# Designing a minibinder for an OmpA/MotB family protein, edit by edit

Our target is an OmpA/MotB family protein from Alcaligenaceae, possibly just one domain of it.

Target sequence: MSFRISNEILFPSGQADLALTGSDVLDRLANVLARNPYPLSIEGHTDIIPIQNDRFASNWELATARATSVVRYLSRHGIASDRMRAVGYAHTRPLTTNDTPQGRSTNRRVELIMDIPPAR

Starting binder, an 82-residue minibinder: SHTIDLLSQLMRLVADIPPEEVADYFARAFARLKDPEAKRIKFAAMKELAALYEARAKSEEARRELRELPAEVERRLRRLEQ

Every structure and every outcome here comes from a structure prediction model and its interface score; nothing has been measured in a lab.

Now the site. The target offers its first strand, Met1 to Ile5, and a helical face running from Asp24 through Val25 and Arg28 to Val32. Tyr38, Met114 and Ile116 lie at one edge. It is a mostly greasy surface with charges set into it.

In the starting model, the binder's helix 1 places Leu6 on target Phe3, and Leu7 on Ile5, Ile9 and Val25. Helix 3 supplies much of the rest, from Glu37 at Tyr38 to Leu52 at Asp24, Val25 and Arg28.

At each step, edits go onto the parent, the best design so far. Try guessing each outcome before you read it.

## T3S, K42A and A45K

Binder Thr3, in strand 1, hydrogen-bonds to target Ser2 and packs against Arg4. In helix 3, Lys42 lies on Met1 and Phe3 and hydrogen-bonds to the backbone of Ser2, while Ala45 sits against Phe3.

Predicted affinity is far lower, so the parent stays. The model settles on no reliable placement, leaving no new contacts to read. Lys45 would bring a charge up to greasy Phe3, which may hurt, but the three edits can't be separated.

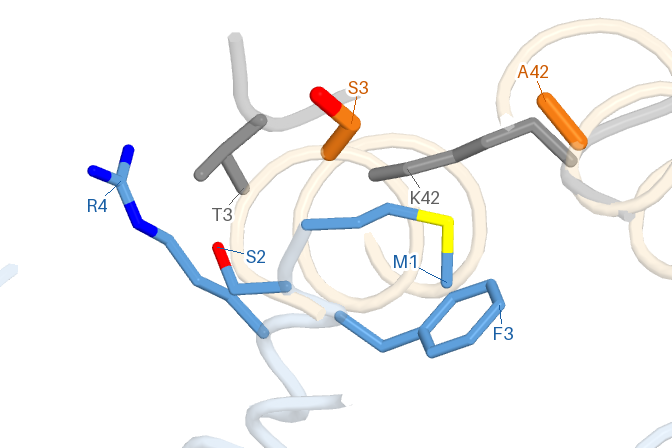
K42A and T3S near target Met1, Ser2, Phe3 and Arg4, with the old side chains gray, the new ones orange and the target blue, laid onto the earlier pose. These views use one predicted model apiece and draw its polar contacts as dashes; some don't hold up in repeat predictions, and the text doesn't count them.

## L6I and K42A

Leu6, in helix 1, packs on target Phe3. Lys42 has the contacts we just met: Met1, Phe3 and the backbone of Ser2.

This variant is superior by the score and becomes the new parent. Ile6 stays on Phe3, while Ala42 only grazes Met1 and Phe3. Nearby, the backbones of binder His2 and Ile4 now hydrogen-bond with Ser2, and Ile4 packs on Phe3; Ala38 loosens from Met1. The firmer strand contacts may outweigh the lost lysine contacts.

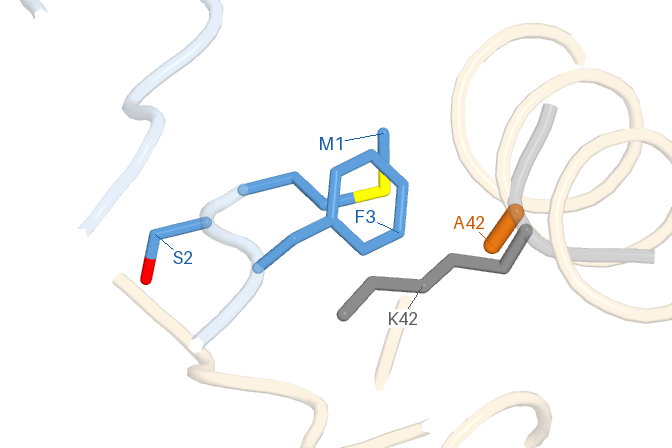
K42A beside target Met1, Ser2 and Phe3.

## A38N and E48I

Ala38, in helix 3, lightly touches target Met1 and Ile116. Further along, Glu48 packs on Arg28 and Val32 and forms a salt bridge with Arg28.

The result is far inferior by the score, and the parent is kept. Again the model gives no trustworthy placement. Ile48 has no charge to offer Arg28, a plausible part of the loss, though A38N came along too.

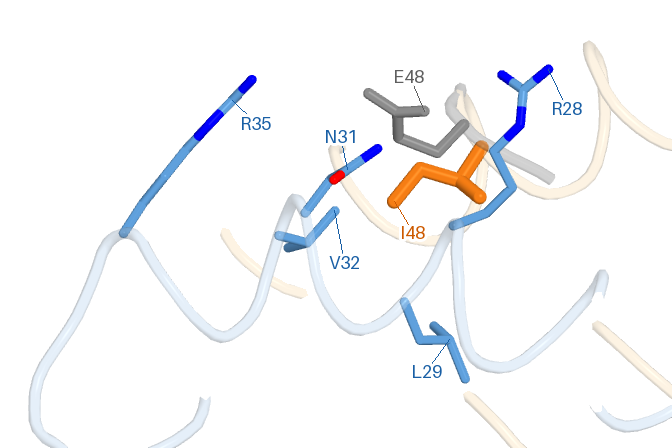
E48I near target Arg28, Leu29, Asn31, Val32 and Arg35, laid onto the earlier pose.

## L7V, A38E and L52F

Leu7 packs on target Ile9 and Val25 in this parent. Ala38 still only brushes Met1 and Ile116, and Leu52, in helix 3, covers Asp24, Val25 and Arg28.

Predicted affinity is lower; the parent holds. Val7 keeps both its partners, and Glu38 packs on Met1 and Ile116 while its side chain hydrogen-bonds to Met1's backbone. Phe52 keeps Asp24 and Arg28 but loses Val25. Elsewhere, Met11 gains Ile9 and Leu49 gains Arg28, while Arg56 stops packing on Asp24. The lost greasy contact at Val25 may contribute, but the mixed picture doesn't settle it.

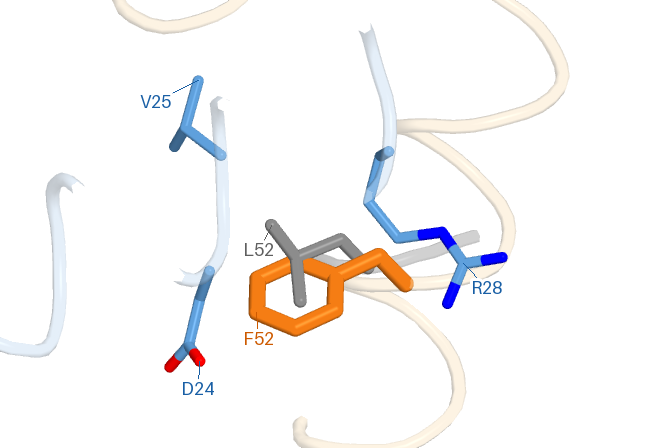
L52F beside target Asp24, Val25 and Arg28.

## E37D and A42H

Glu37, in helix 3, hydrogen-bonds to target Tyr38 and packs on it and on Ile116. Ala42 lightly touches Met1 and Phe3.

By the score this is far inferior, and we return to the parent. Asp37 keeps the hydrogen bond but not the packing, plausibly because its side chain is shorter. His42 packs on Met1, Glu48 gains a salt bridge with target Arg35, and Leu49 gains Arg28. Yet His2 and Ile4 lose their backbone hydrogen bonds with Ser2, and Ile4 leaves Phe3. We can't say which edit disturbs the strand.

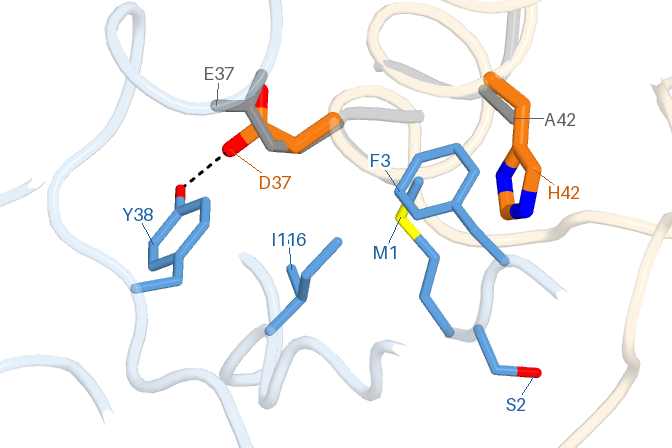
E37D and A42H near target Met1, Ser2, Phe3, Tyr38 and Ile116.

## E37L and L49V

Here is Glu37 again, with its hydrogen bond to Tyr38 and its packing on Tyr38 and Ile116. Leu49, also in helix 3, packs on target Val25 and Leu29.

Predicted affinity drops a long way, and the parent survives. Leu37 still packs on Tyr38 but loses Ile116 and the hydrogen bond, which a leucine side chain cannot make. Val49 only skims Leu29, and Ile4 comes away from Phe3. Either edit could be responsible.

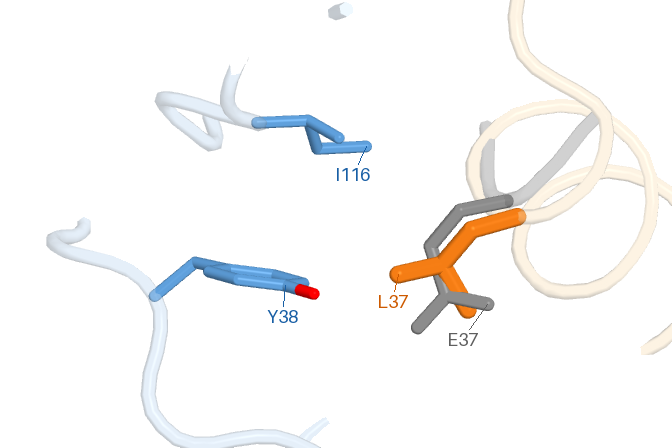
E37L beside target Tyr38 and Ile116.

## L7E, A51L and L52P

Leu7 sits on target Ile9 and Val25. Ala51 makes light contact with Arg28, and its neighbor Leu52 packs on Asp24, Val25 and Arg28.

The trio is inferior by the score, so the parent remains. Glu7 packs on Ile5 and Ile9, and its side chain hydrogen-bonds to the backbone of Ser6, but Val25 is lost. Leu51 packs on Arg28; Pro52 keeps only Arg28. Ile4 leaves Phe3, and Arg56 no longer packs on Asp24. A charged Glu7 among greasy residues is one likely cost.

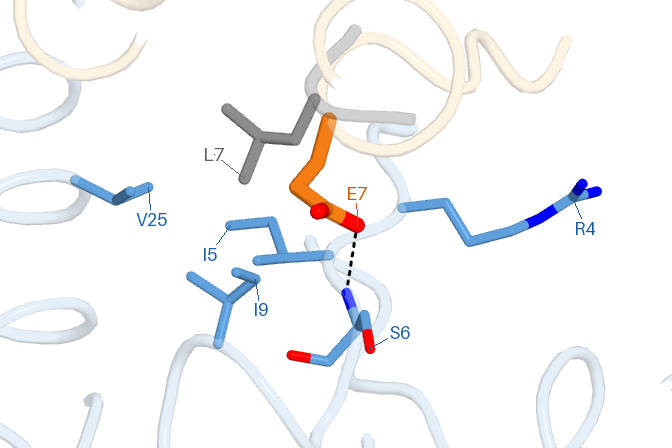
L7E near target Arg4, Ile5, Ser6, Ile9 and Val25.

## H2N, L7M and A45L

His2, in the loop before strand 1, hydrogen-bonds to target Ser2 through its backbone. Leu7 packs on Ile9 and Val25, and Ala45 on Phe3.

Predicted affinity is lower, and the parent is unchanged. Oddly, the contacts look fuller. Asn2 keeps the backbone hydrogen bond, Met7 adds Ile5, and Leu45 adds Leu29 and Val32 to Phe3. Ala38 packs on Met1 once more. Nothing in these contacts explains the drop.

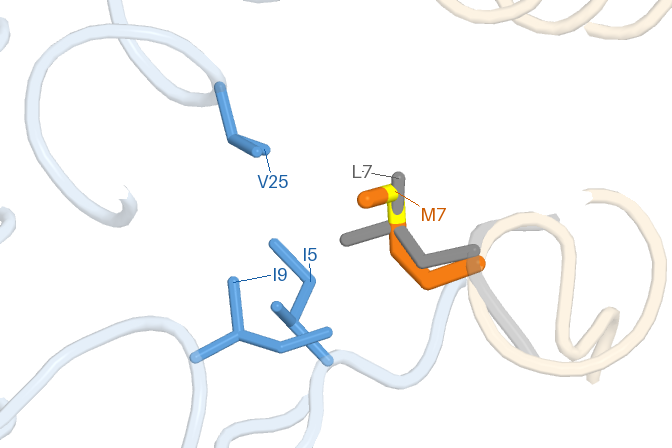
L7M beside target Ile5, Ile9 and Val25.

## E37Q and L52R

Glu37 still holds target Tyr38 and packs on Ile116. Leu52 still packs on Asp24, Val25 and Arg28.

The pair is far inferior by the score, and the parent stands. No dependable placement emerges. Arg52 would carry a positive charge into the neighborhood of target Arg28, a possible reason, though E37Q is just as open to suspicion.

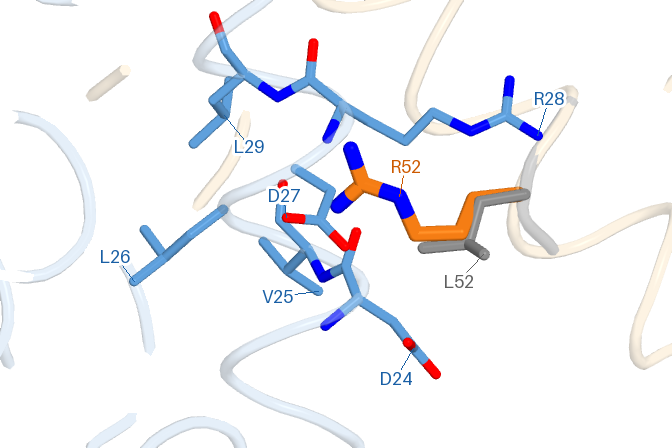
L52R near target Asp24, Val25, Leu26, Asp27, Arg28 and Leu29, laid onto the earlier pose.

## E48K and Y53F

Glu48 packs on target Arg28 and Val32 and pairs its negative charge with Arg28. Tyr53, later in helix 3, makes only light contact with Ile9.

Predicted affinity is far lower; the parent carries on. The model can't place this variant reliably. Lys48 would face Arg28 with a like charge, which probably repels, but Y53F isn't tested alone.

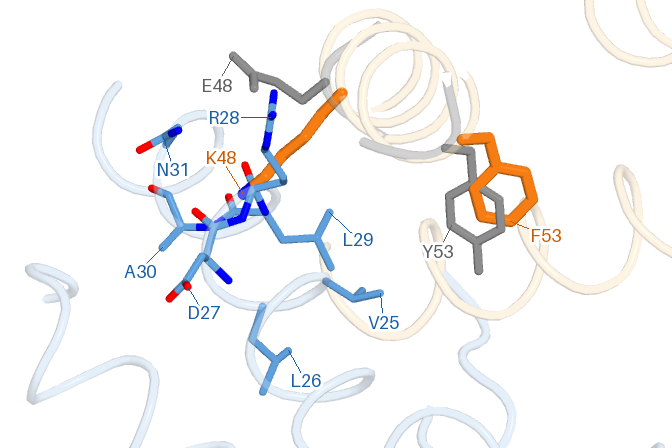
E48K and Y53F near target Val25, Leu26, Asp27, Arg28, Leu29, Ala30 and Asn31, laid onto the earlier pose.

## D5K and M11L

Asp5, in strand 1, packs on target Arg4 and forms a salt bridge with it. Met11, in helix 1, has no lasting target contact in this parent's model.

The variant is inferior by the score, and the parent keeps its place. Lys5 now sits near Arg4 with the same charge, a likely penalty. Leu11 lightly touches Ile9. Ile4 loses both its packing on Phe3 and its backbone hydrogen bond with Arg4.

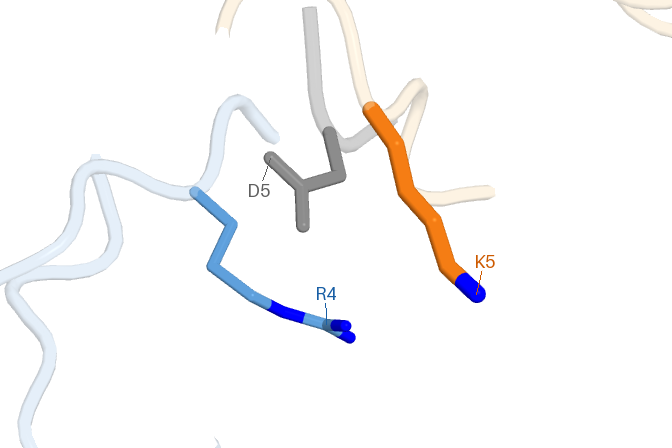
D5K beside target Arg4.

## E37D, A44K and R56F

Glu37 has its usual contacts with target Tyr38 and Ile116. Ala44 packs on Val32, and Arg56, toward the end of helix 3, packs on Asp24 and forms a salt bridge with it.

Predicted affinity falls sharply, and the parent is retained. There is no credible placement to interpret. Phe56 cannot replace the charge pairing with Asp24, which may matter, but three edits share this result.

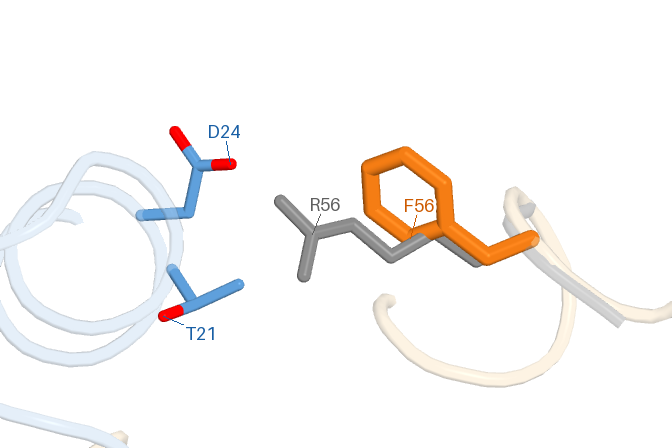
R56F near target Thr21 and Asp24, laid onto the earlier pose.

## L7W, A38L and R56H

Leu7 packs on target Ile9 and Val25, Ala38 grazes Met1 and Ile116, and Arg56 pairs with Asp24.

This one is far inferior by the score; the parent stays put. Trp7 packs on Ser6 and Ile9 but loses Val25, perhaps because the larger ring system fits poorly there. Leu38 packs on Met1 and Ile116. His56 merely skims Asp24, without the salt bridge. Ile4 loses Phe3, and Glu37 loses Ile116.

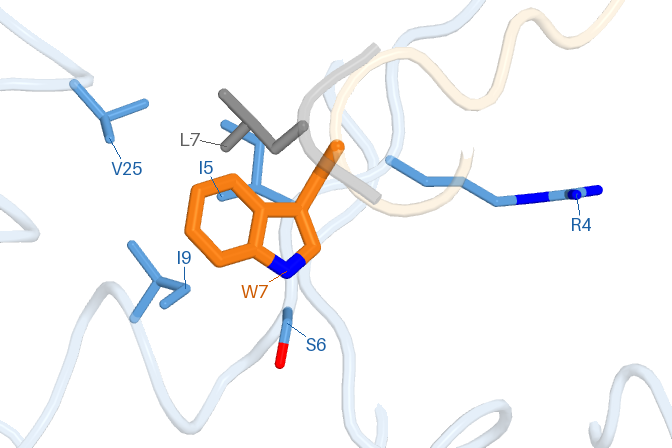
L7W near target Arg4, Ile5, Ser6, Ile9 and Val25.

## H2K, A42V and E48Q

His2 offers its backbone hydrogen bond to target Ser2. Ala42 lightly touches Met1 and Phe3, and Glu48 packs on Arg28 and Val32 with its salt bridge to Arg28.

Predicted affinity is much lower, leaving the parent in place. The modelled placement is too uncertain to read. Gln48 is polar but uncharged, so it cannot form the salt bridge; that may count, with the other two edits still in question.

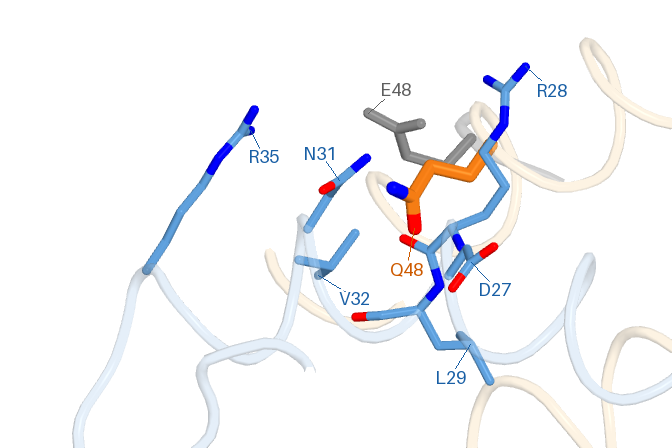
E48Q near target Asp27, Arg28, Leu29, Asn31, Val32 and Arg35, laid onto the earlier pose.

## T3I, D35N and Y53F

Thr3 hydrogen-bonds to target Ser2 and packs on Arg4. Asp35, in the loop before helix 3, brushes Ile116, Pro117, Pro118 and Ala119. Tyr53 touches Ile9 lightly.

The variant is superior by the score and becomes the parent. Ile3 keeps Arg4 but gives up the hydrogen bond to Ser2. Asn35's side chain gains one to the backbone of Pro117, which may help. Phe53 has no lasting target contact. The gain belongs to the set, not to any one edit.

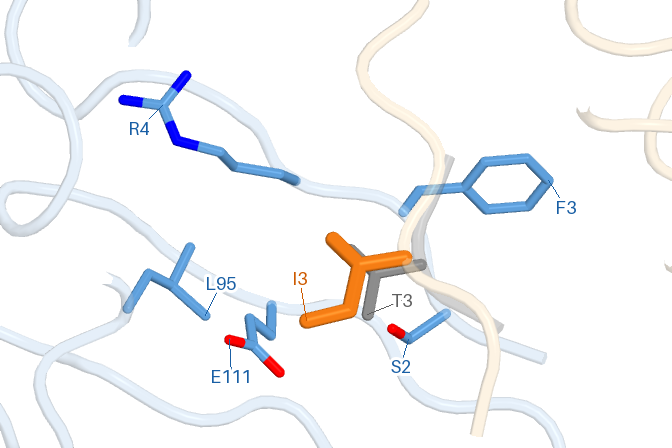
T3I near target Ser2, Phe3, Arg4, Leu95 and Glu111.

## I6L and M11V

Ile6 packs on target Phe3. Met11, in this parent, packs on Ile9.

Predicted affinity is lower, so the parent stays. Leu6 remains on Phe3, but Val11 barely reaches Ile9, as its shorter side chain might suggest. Since Leu6 changes too, the blame stays shared.

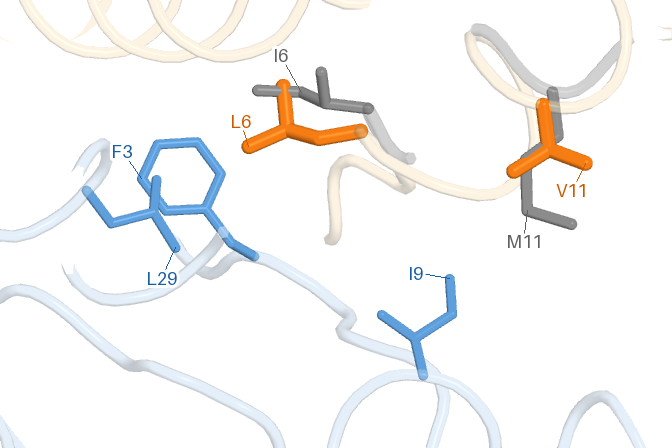
I6L and M11V near target Phe3, Ile9 and Leu29.

## I3Q and L52R

Ile3 packs on target Arg4, and Leu52 on Asp24, Val25 and Arg28.

The outcome is far inferior by the score, and the parent is kept. Yet Gln3 hydrogen-bonds to Arg4 and Glu111 and still packs on Arg4. Arg52 keeps all three old partners and adds a salt bridge with Asp24, and Ser1 hydrogen-bonds to the backbone of Met1. Against that, Ala42 loses Phe3 and Arg56 stops packing on Asp24. These contacts don't account for so large a drop; Arg52's charge near Arg28 may be one cost.

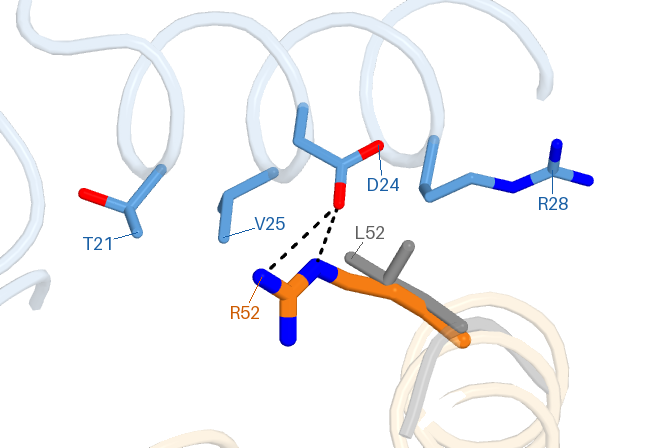
L52R near target Thr21, Asp24, Val25 and Arg28.

## V22I and S59T

Val22, in helix 2, and Ser59, in a loop, have no lasting contact with the target.

Predicted affinity is essentially unchanged, and the parent stays. Ile22 and Thr59 don't reach the target either, which fits the flat result.

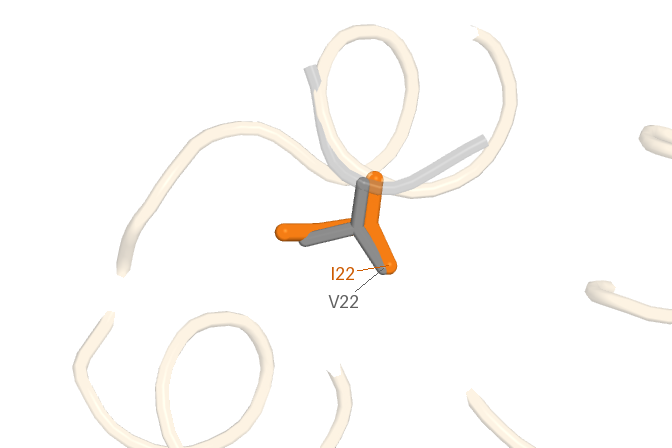
V22I, with no target residue close enough to be drawn.

## The final design

The overall best is the design from the T3I, D35N and Y53F step, which also carries L6I and K42A. By the score it is far superior to the starting binder, and its modelled interface is confident.

Final design: SHIIDILSQLMRLVADIPPEEVADYFARAFARLKNPEAKRIAFAAMKELAALFEARAKSEEARRELRELPAEVERRLRRLEQ

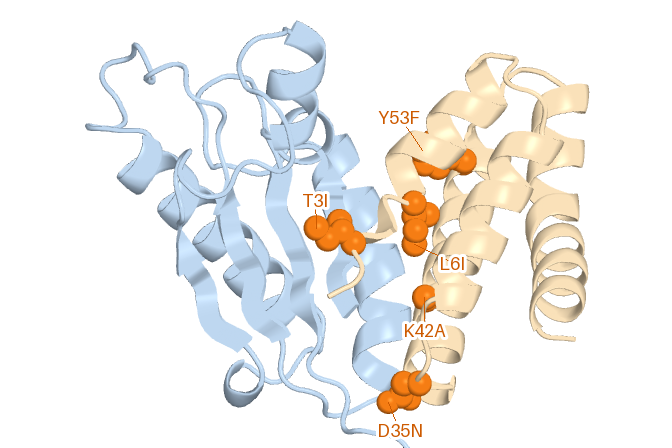
The whole final complex, with the target pale blue, the binder pale orange and the side chains that differ from the start shown as orange spheres.

## What this target wants from a binder

The predictions favor matched charges at three places: Glu48 for target Arg28, Asp5 for Arg4 and Arg56 for Asp24. Every replacement tried there scores lower. Avoid like charges facing Arg28 or Arg4, though other edits were always present.

Between those charges, they favor greasy side chains of the right size. Keep Leu7 for Ile5, Ile9 and Val25, and Leu52 for Val25 and its neighbors; no substitute at either position comes out ahead. Met11 and Leu49 also look worth keeping, on thinner evidence.

At position 37, keep Glu: it combines a hydrogen bond to Tyr38 with packing on Ile116, and Asp, Leu and Gln all appear in far lower-scoring sets.

Near the target's first strand, the favored set is Ile3, Ile6 and small Ala42, with Ala45 left small as well. More contacts alone are no guarantee, as Leu45 and Gln3 show. Asn35 is a promising partner for Pro117's backbone, but its benefit has not been isolated.

Finally, spend little effort on positions like 22 and 59, which don't touch the target.